Target, the toxin component of a toxin-antitoxin system from Mobiluncus mulieris: MSKIIPSAYKHGFTDADILCAWDNYVWQIVEVQEPPKVIRLGYDSKARALEVGGVFDSEDWLIIHAMKARKKYLQQVPMPVRGYLL

Starting antibody Fv, with heavy (HC) and light (LC) chains each numbered sequentially: VH: EVQLVESGGGLVQPGGSLRLSCAASGYTSSNYFLNWVRQAPGKGLEWVGDINRLVGFKNYNQNFKDRFTISRDKSKNTAYLQMNSLRAEDTAVYYCARGGPRGSSRDAFEYWGQGTLVTVSS VL: DIQMTQSPSSLSASVGDRVTITCRASESISYFGLNNLNWFQQKPGKAPKLLIYSTSKLQSGVPSRFSGSGSGTDFTLTISSLQPEDFATYYCHQYLDFVFAFGQGTKVEIK

The predicted pose of the binder on its target:
Amino acid sequence: MSKIIPSAYKHGFTDADILCAWDNYVWQIVEVQEPPKVIRLGYDSKARALEVGGVFDSEDWLIIHAMKARKKYLQQVPMPVRGYLL
Amino acid sequence: EVQLVESGGGLVQPGGSLRLSCAASGYTSSNYFLNWVRQAPGKGLEWVGDINRLVGFKNYNQNFKDRFTISRDKSKNTAYLQMNSLRAEDTAVYYCARGGPRGSSRDAFEYWGQGTLVTVSS
Amino acid sequence: DIQMTQSPSSLSASVGDRVTITCRASESISYFGLNNLNWFQQKPGKAPKLLIYSTSKLQSGVPSRFSGSGSGTDFTLTISSLQPEDFATYYCHQYLDFVFAFGQGTKVEIK
């Protein structure tokens, strides 16, 4: 079960918005392989495109980051997936 | 409780078309993926494709993308599988499936419908 | 595409036996796949039922005699003491970057 730590709330998204985008992601980018660190691109319940960062700590994902999806990640997404995120 | 009900299966001639429906009910979030999975008689499970209920983002198994189209109607919580140019090998039970609210949302299918049989025969 | 190969394709066992089914991915999924490997049980004429998700997490309502393990390319479903209701076909399944794959299935039959 994924856990959200305080840093993930910095940009004002609720637990529900963060988990919605995390659990229903449309693309995942590997930032670090060991330990696994990823950015998931998904939508919150209001169809806002979010980037949600997580680190795997041997048992569960820790969600450490959440904000409106930035260009640096959107440009790493192949078409046609990028079209949905824009 | 989430419930999924498929409908629209039946007998169809080769080269024909058929549209399947999957109606979702019970406690459901606004954002989830609905998946189509089929099983030919005596065979294993084969993923067909999915669609995101909220934004309409969809993916297909490459084997089907030129003949099958997935769509949804948000207001009815219903996904559709439009199958065209049907062949005998498309004979199968077609299931819809989705993940649960936590821990199994996108990548594990906690909820399944009962399936609807499609028979493609002369 | 990632292919999932199950072993064995079928087995015969008695009630009380320890049963082990393996699933091998054609590529390593260690960093992504820790959350992506699932196990389903299916009985004739019924829809599949989720048993294990995220490699080792037991789905609610599933008996504790079922367990999952593995990493990289090799994953295992174990039934510690087979019960009469466990005679079924078992499928592994994974999702990684829009690639969904089911194993071909393992039929567990009564000896």

All structures, and all judgments of whether binding rose, fell or held, were computed rather than measured.

## Variant 1: HC D107Q

With HC D107Q, predicted binding stayed about level. The CDR-H3 aspartate had no steady target contact, and the neutral glutamine only grazed target R40. HC S30 gained a hydrogen bond to the target S45 backbone, but the replacement was not kept.

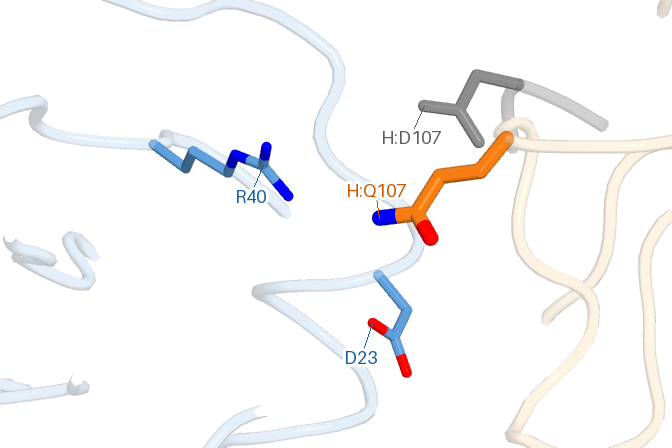
HC D107Q near target D23 and R40, with the old side chain gray, the new one orange and target residues blue. The close-ups each come from a single predicted structure, whose polar contacts are dashed; only those that persist from model to model count as bonds in the text.

## Variant 2: HC G56Y

In the model, HC G56Y appeared to leave the binder worse at binding. The CDR-H2 glycine had lightly touched target Y84, and the tyrosine variant could not be placed reliably. The loop may need glycine's small size or backbone freedom.

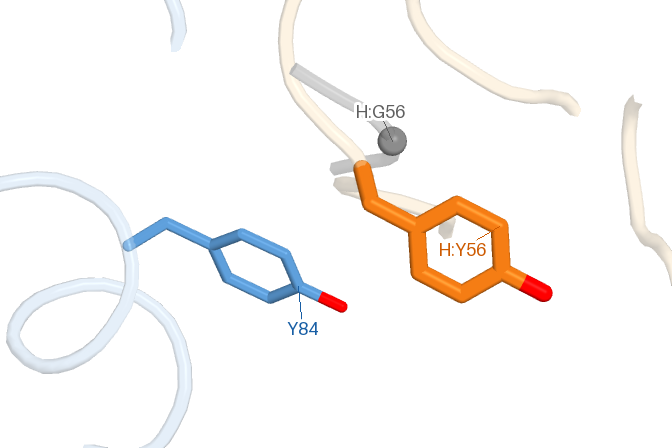
HC G56Y, overlaid on the earlier pose, with target Y84.

## Variant 3: HC R102P/R106K

Introduced into the working design, HC R102P/R106K produced a large predicted loss. In CDR-H3, R102 had brushed target D23 and R106 had hydrogen-bonded to the target Y25 backbone. No dependable pose emerged. Proline could have distorted the loop, or the shorter lysine could have missed that bond.

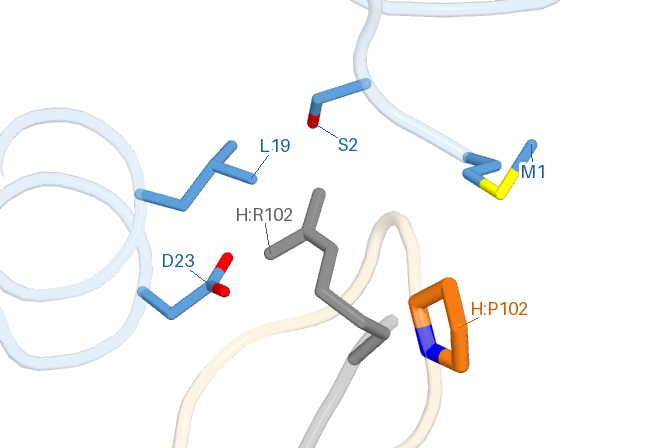
HC R102P, overlaid on the earlier pose, with target M1, S2, L19 and D23.

## Variant 4: LC N35T

Versus the working design, LC N35T was predicted to bind worse. The CDR-L1 asparagine had no lasting target contact and the variant's pose was uncertain, so contacts did not explain the loss.

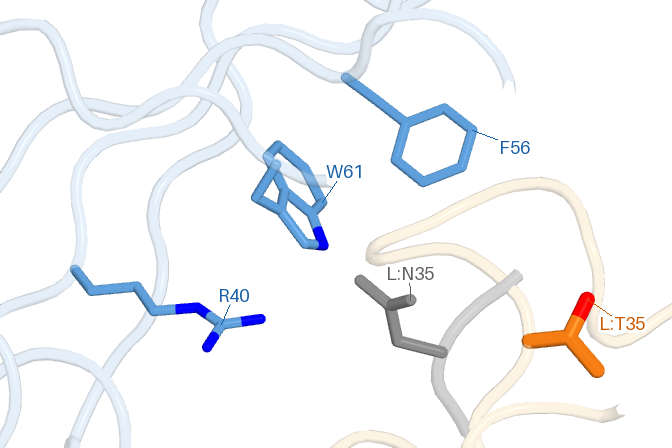
LC N35T with target R40, F56 and W61.

## Variant 5: HC L54I

With HC L54I, computed binding went down. The CDR-H2 leucine had packed against target S45 and A47, while the isoleucine variant had no reliable pose. The two are equal in size and both hydrophobic, suggesting that shape mattered.

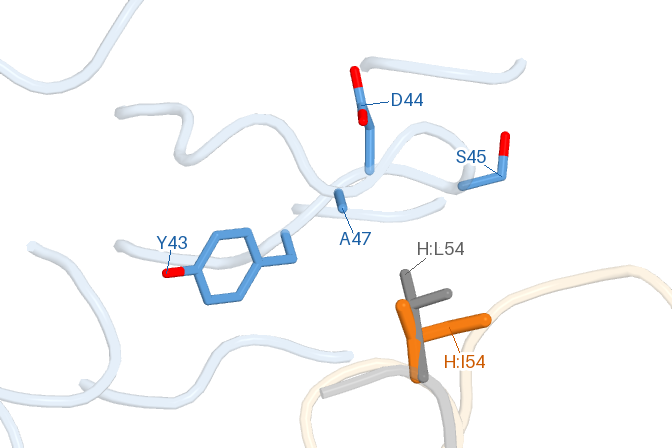
HC L54I with target Y43, D44, S45 and A47.

## Variant 6: HC R102T, LC L34R

HC R102T/LC L34R appeared to leave the modelled binder worse at binding. HC R102 had grazed target D23, and LC L34 in CDR-L1 had rested on target F56. Neither new residue held a steady contact. Trading hydrophobic packing for a charge may have hurt, but the replacements were not tested apart.

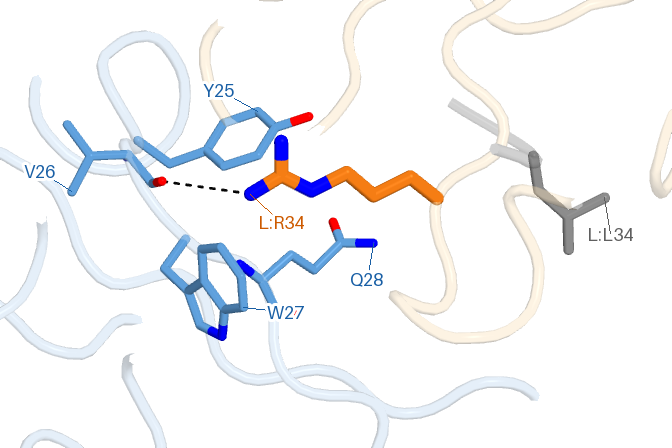
LC L34R with target Y25, V26, W27 and Q28, the old binder overlaid on the new pose.

## Variant 7: HC P101I, LC F98D

In the working design, HC P101I/LC F98D produced a large loss in predicted binding, with no trustworthy pose. HC P101 had only skimmed target D23, whereas LC F98 in CDR-L3 had packed on target V26 and W27. Aspartate would suit that hydrophobic strand poorly, though losing proline could also have loosened CDR-H3.

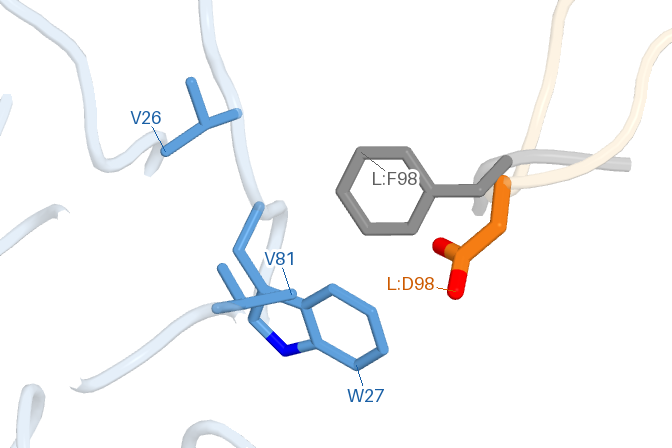
LC F98D, overlaid on the earlier pose, with target V26, W27 and V81.

## Variant 8: HC G56W, LC F98W

Against the working design, HC G56W/LC F98W was predicted to bind far worse, and its placement was unresolved. Both replacements added bulk, one by target Y84 and the other at target V26 and W27. Crowding at either site was plausible.

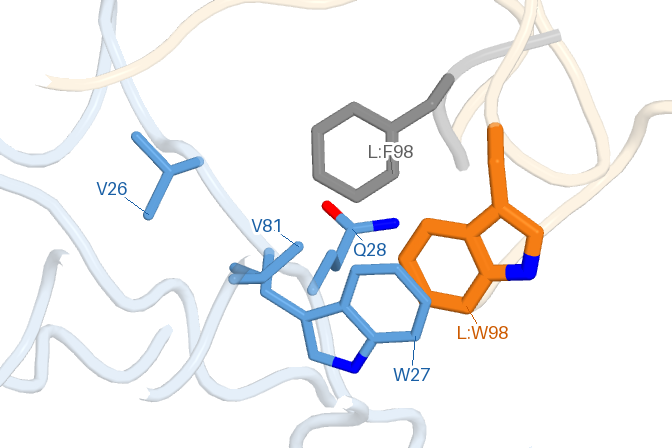
LC F98W, overlaid on the earlier pose, with target V26, W27, Q28 and V81.

## Variant 9: HC F33W

With HC F33W, predicted binding went up. The CDR-H1 phenylalanine had packed on target N24 and V26, where a helix gives way to a strand. Tryptophan kept that packing and added hydrogen bonding to the backbone of target N24 and Y25. Its ring NH, a donor that phenylalanine lacks, probably explained the gain. Although HC L54 lost contact with target S45, this became the working design.

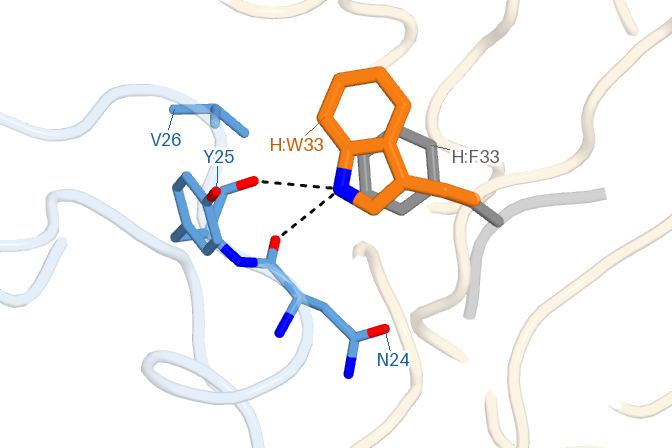
HC F33W with target N24, Y25 and V26.

## Variant 10: HC L54W/R102I

In the model, HC L54W/R102I appeared to leave the binder much worse at binding. HC L54 had been packing on target A47, and HC R102 by now lay against target M1 and L19. With no credible new pose, either tryptophan's bulk or the loss of arginine's reach could have been responsible.

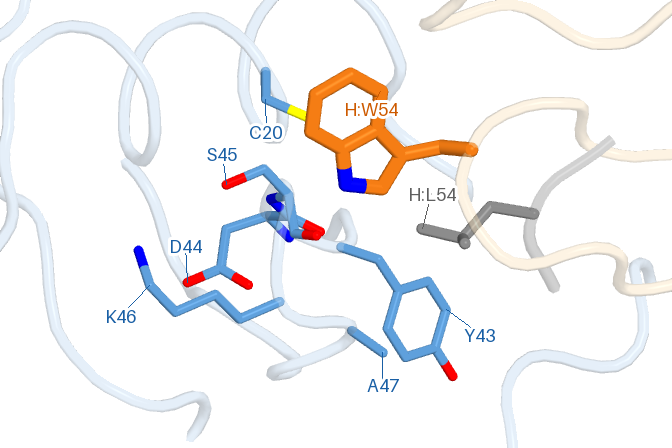
HC L54W with target C20, Y43, D44, S45, K46 and A47.

## Variant 11: HC D107Q, LC F32P

Added to the working design, HC D107Q/LC F32P produced a predicted gain. HC D107 had grazed target Y25 and R40, while glutamine hydrogen-bonded to Y25. In CDR-L1, F32 had packed on target V30, and proline packed on target F56 instead. LC L34 picked up target V30 and LC Y31 reached target E34, suggesting that the loop had resettled.

HC D107Q alone had made little difference, but that was before HC F33W, so neither replacement could take sole credit. Both were carried forward.

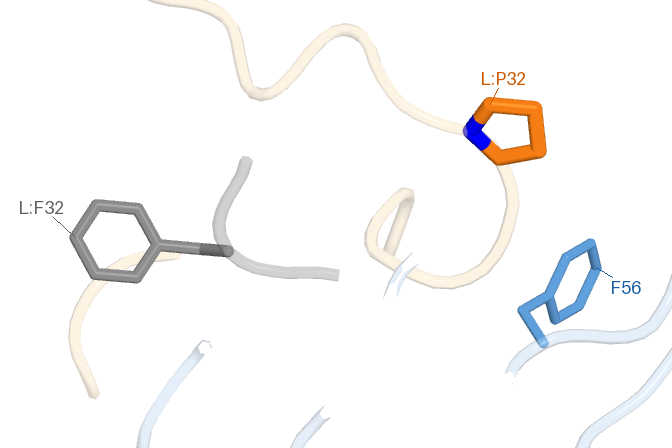
LC F32P with target F56, the old binder overlaid on the new pose.

## Variant 12: HC L54A

Relative to the working design, HC L54A was predicted to bind far worse. Leucine had packed on target A47, whereas alanine just brushed target Y43. Packing also disappeared between HC N31 and target N24, HC R106 and target Y25, and LC Y31 and target E34. Leucine therefore seemed to help seat the wider interface.

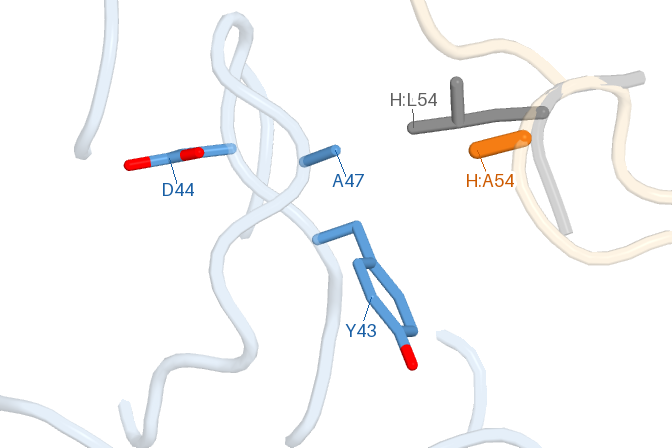
HC L54A with target Y43, D44 and A47.

## Variant 13: HC W33Q/L54N

With HC W33Q/L54N, computed binding fell sharply, and the pose was uncertain. Polar amides replaced both the ring that engaged target N24, Y25 and V26 and the leucine on target A47. Glutamine can donate hydrogen bonds, but the pair probably gave up too much hydrophobic packing.

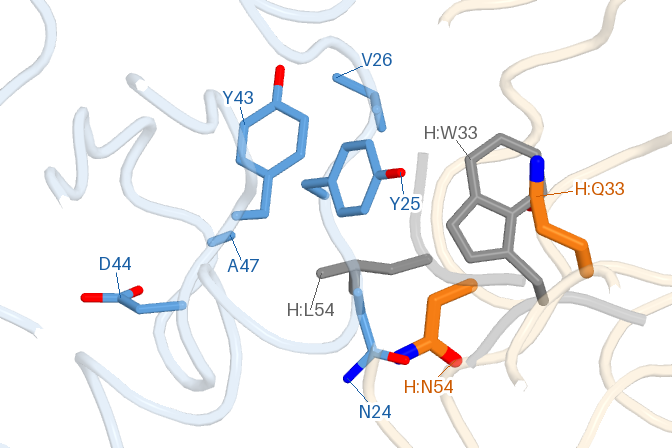
HC W33Q/L54N with target N24, Y25, V26, Y43, D44 and A47.

## Variant 14: HC G56L

HC G56L appeared to leave the modelled binder far worse at binding. Glycine had grazed target Y84, but leucine found no steady partner. HC S30 gained packing on target S45, as did HC F57 on target Y43. However, HC N31 lost its packing on target C20 and its hydrogen bonds to target N24 and Y43. A side chain at HC 56 apparently shifted the neighbouring loops.

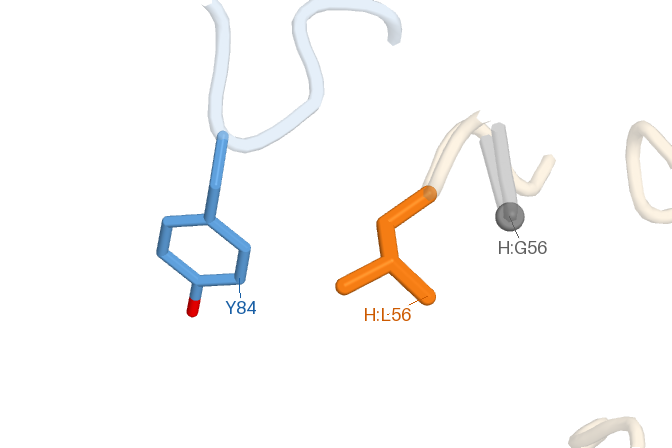
HC G56L with target Y84.

## Variant 15: HC V55W

Introduced into the working design, HC V55W produced a large predicted loss. The CDR-H2 valine had packed on target Y43, and the variant could not be positioned with confidence. Tryptophan was probably too large for the site.

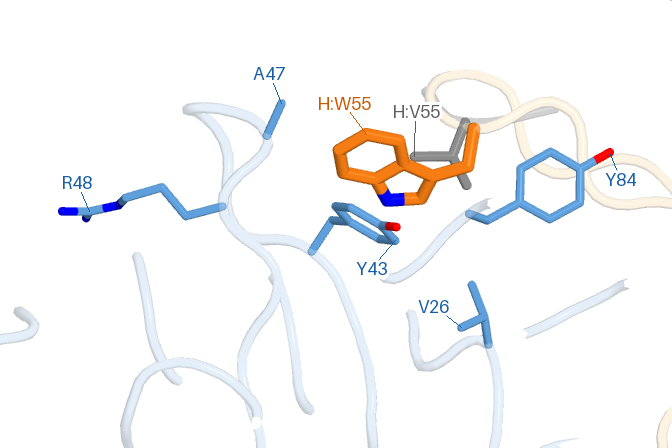
HC V55W, overlaid on the earlier pose, with target V26, Y43, A47, R48 and Y84.

## Final design

The best design was variant 11, carrying HC F33W/D107Q/LC F32P. It was predicted to bind far better than the start, with moderate confidence in its interface.

Final sequence: VH: EVQLVESGGGLVQPGGSLRLSCAASGYTSSNYWLNWVRQAPGKGLEWVGDINRLVGFKNYNQNFKDRFTISRDKSKNTAYLQMNSLRAEDTAVYYCARGGPRGSSRQAFEYWGQGTLVTVSS VL: DIQMTQSPSSLSASVGDRVTITCRASESISYPGLNNLNWFQQKPGKAPKLLIYSTSKLQSGVPSRFSGSGSGTDFTLTISSLQPEDFATYYCHQYLDFVFAFGQGTKVEIK

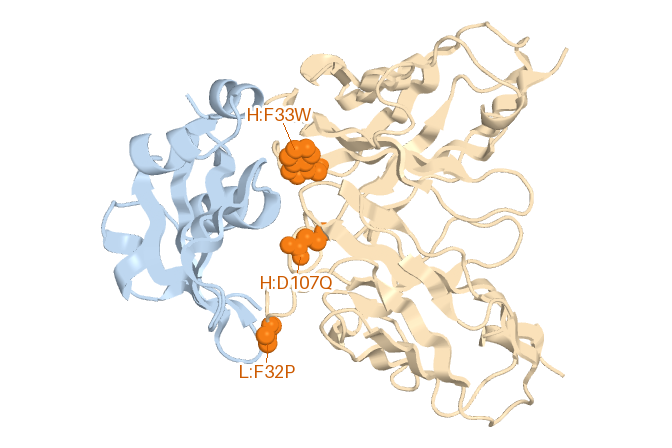
The final complex, with the target pale blue, the binder pale orange and side chains that differ from the start as orange spheres.

## What the predictions favored

The modelled interface centred on target N24 to W27. The predictions favored tryptophan at HC 33, combining packing with hydrogen bonding to the target backbone. Around it, HC N31 bonded to target N24 and Y43, HC R106 and Q107 bonded to target Y25, and LC F98 packed on target Y25 and W27.

In CDR-H2, they favored modest hydrophobic side chains, with L54 on target A47 and V55 on target Y43, followed by glycine at 56. On the light chain, the best design placed P32 on target F56 and L34 on target V30, P36 and W61. LC K57 formed a salt bridge with target D60, though it was never varied.

The changes to avoid, by these predictions, were added bulk at HC 55 or 56, a smaller or differently branched residue at HC 54, and threonine at LC 35. Replacements of HC P101, R102 or R106, or of LC L34 or F98, also fared poorly, but only in pairs, so their individual costs remained unknown.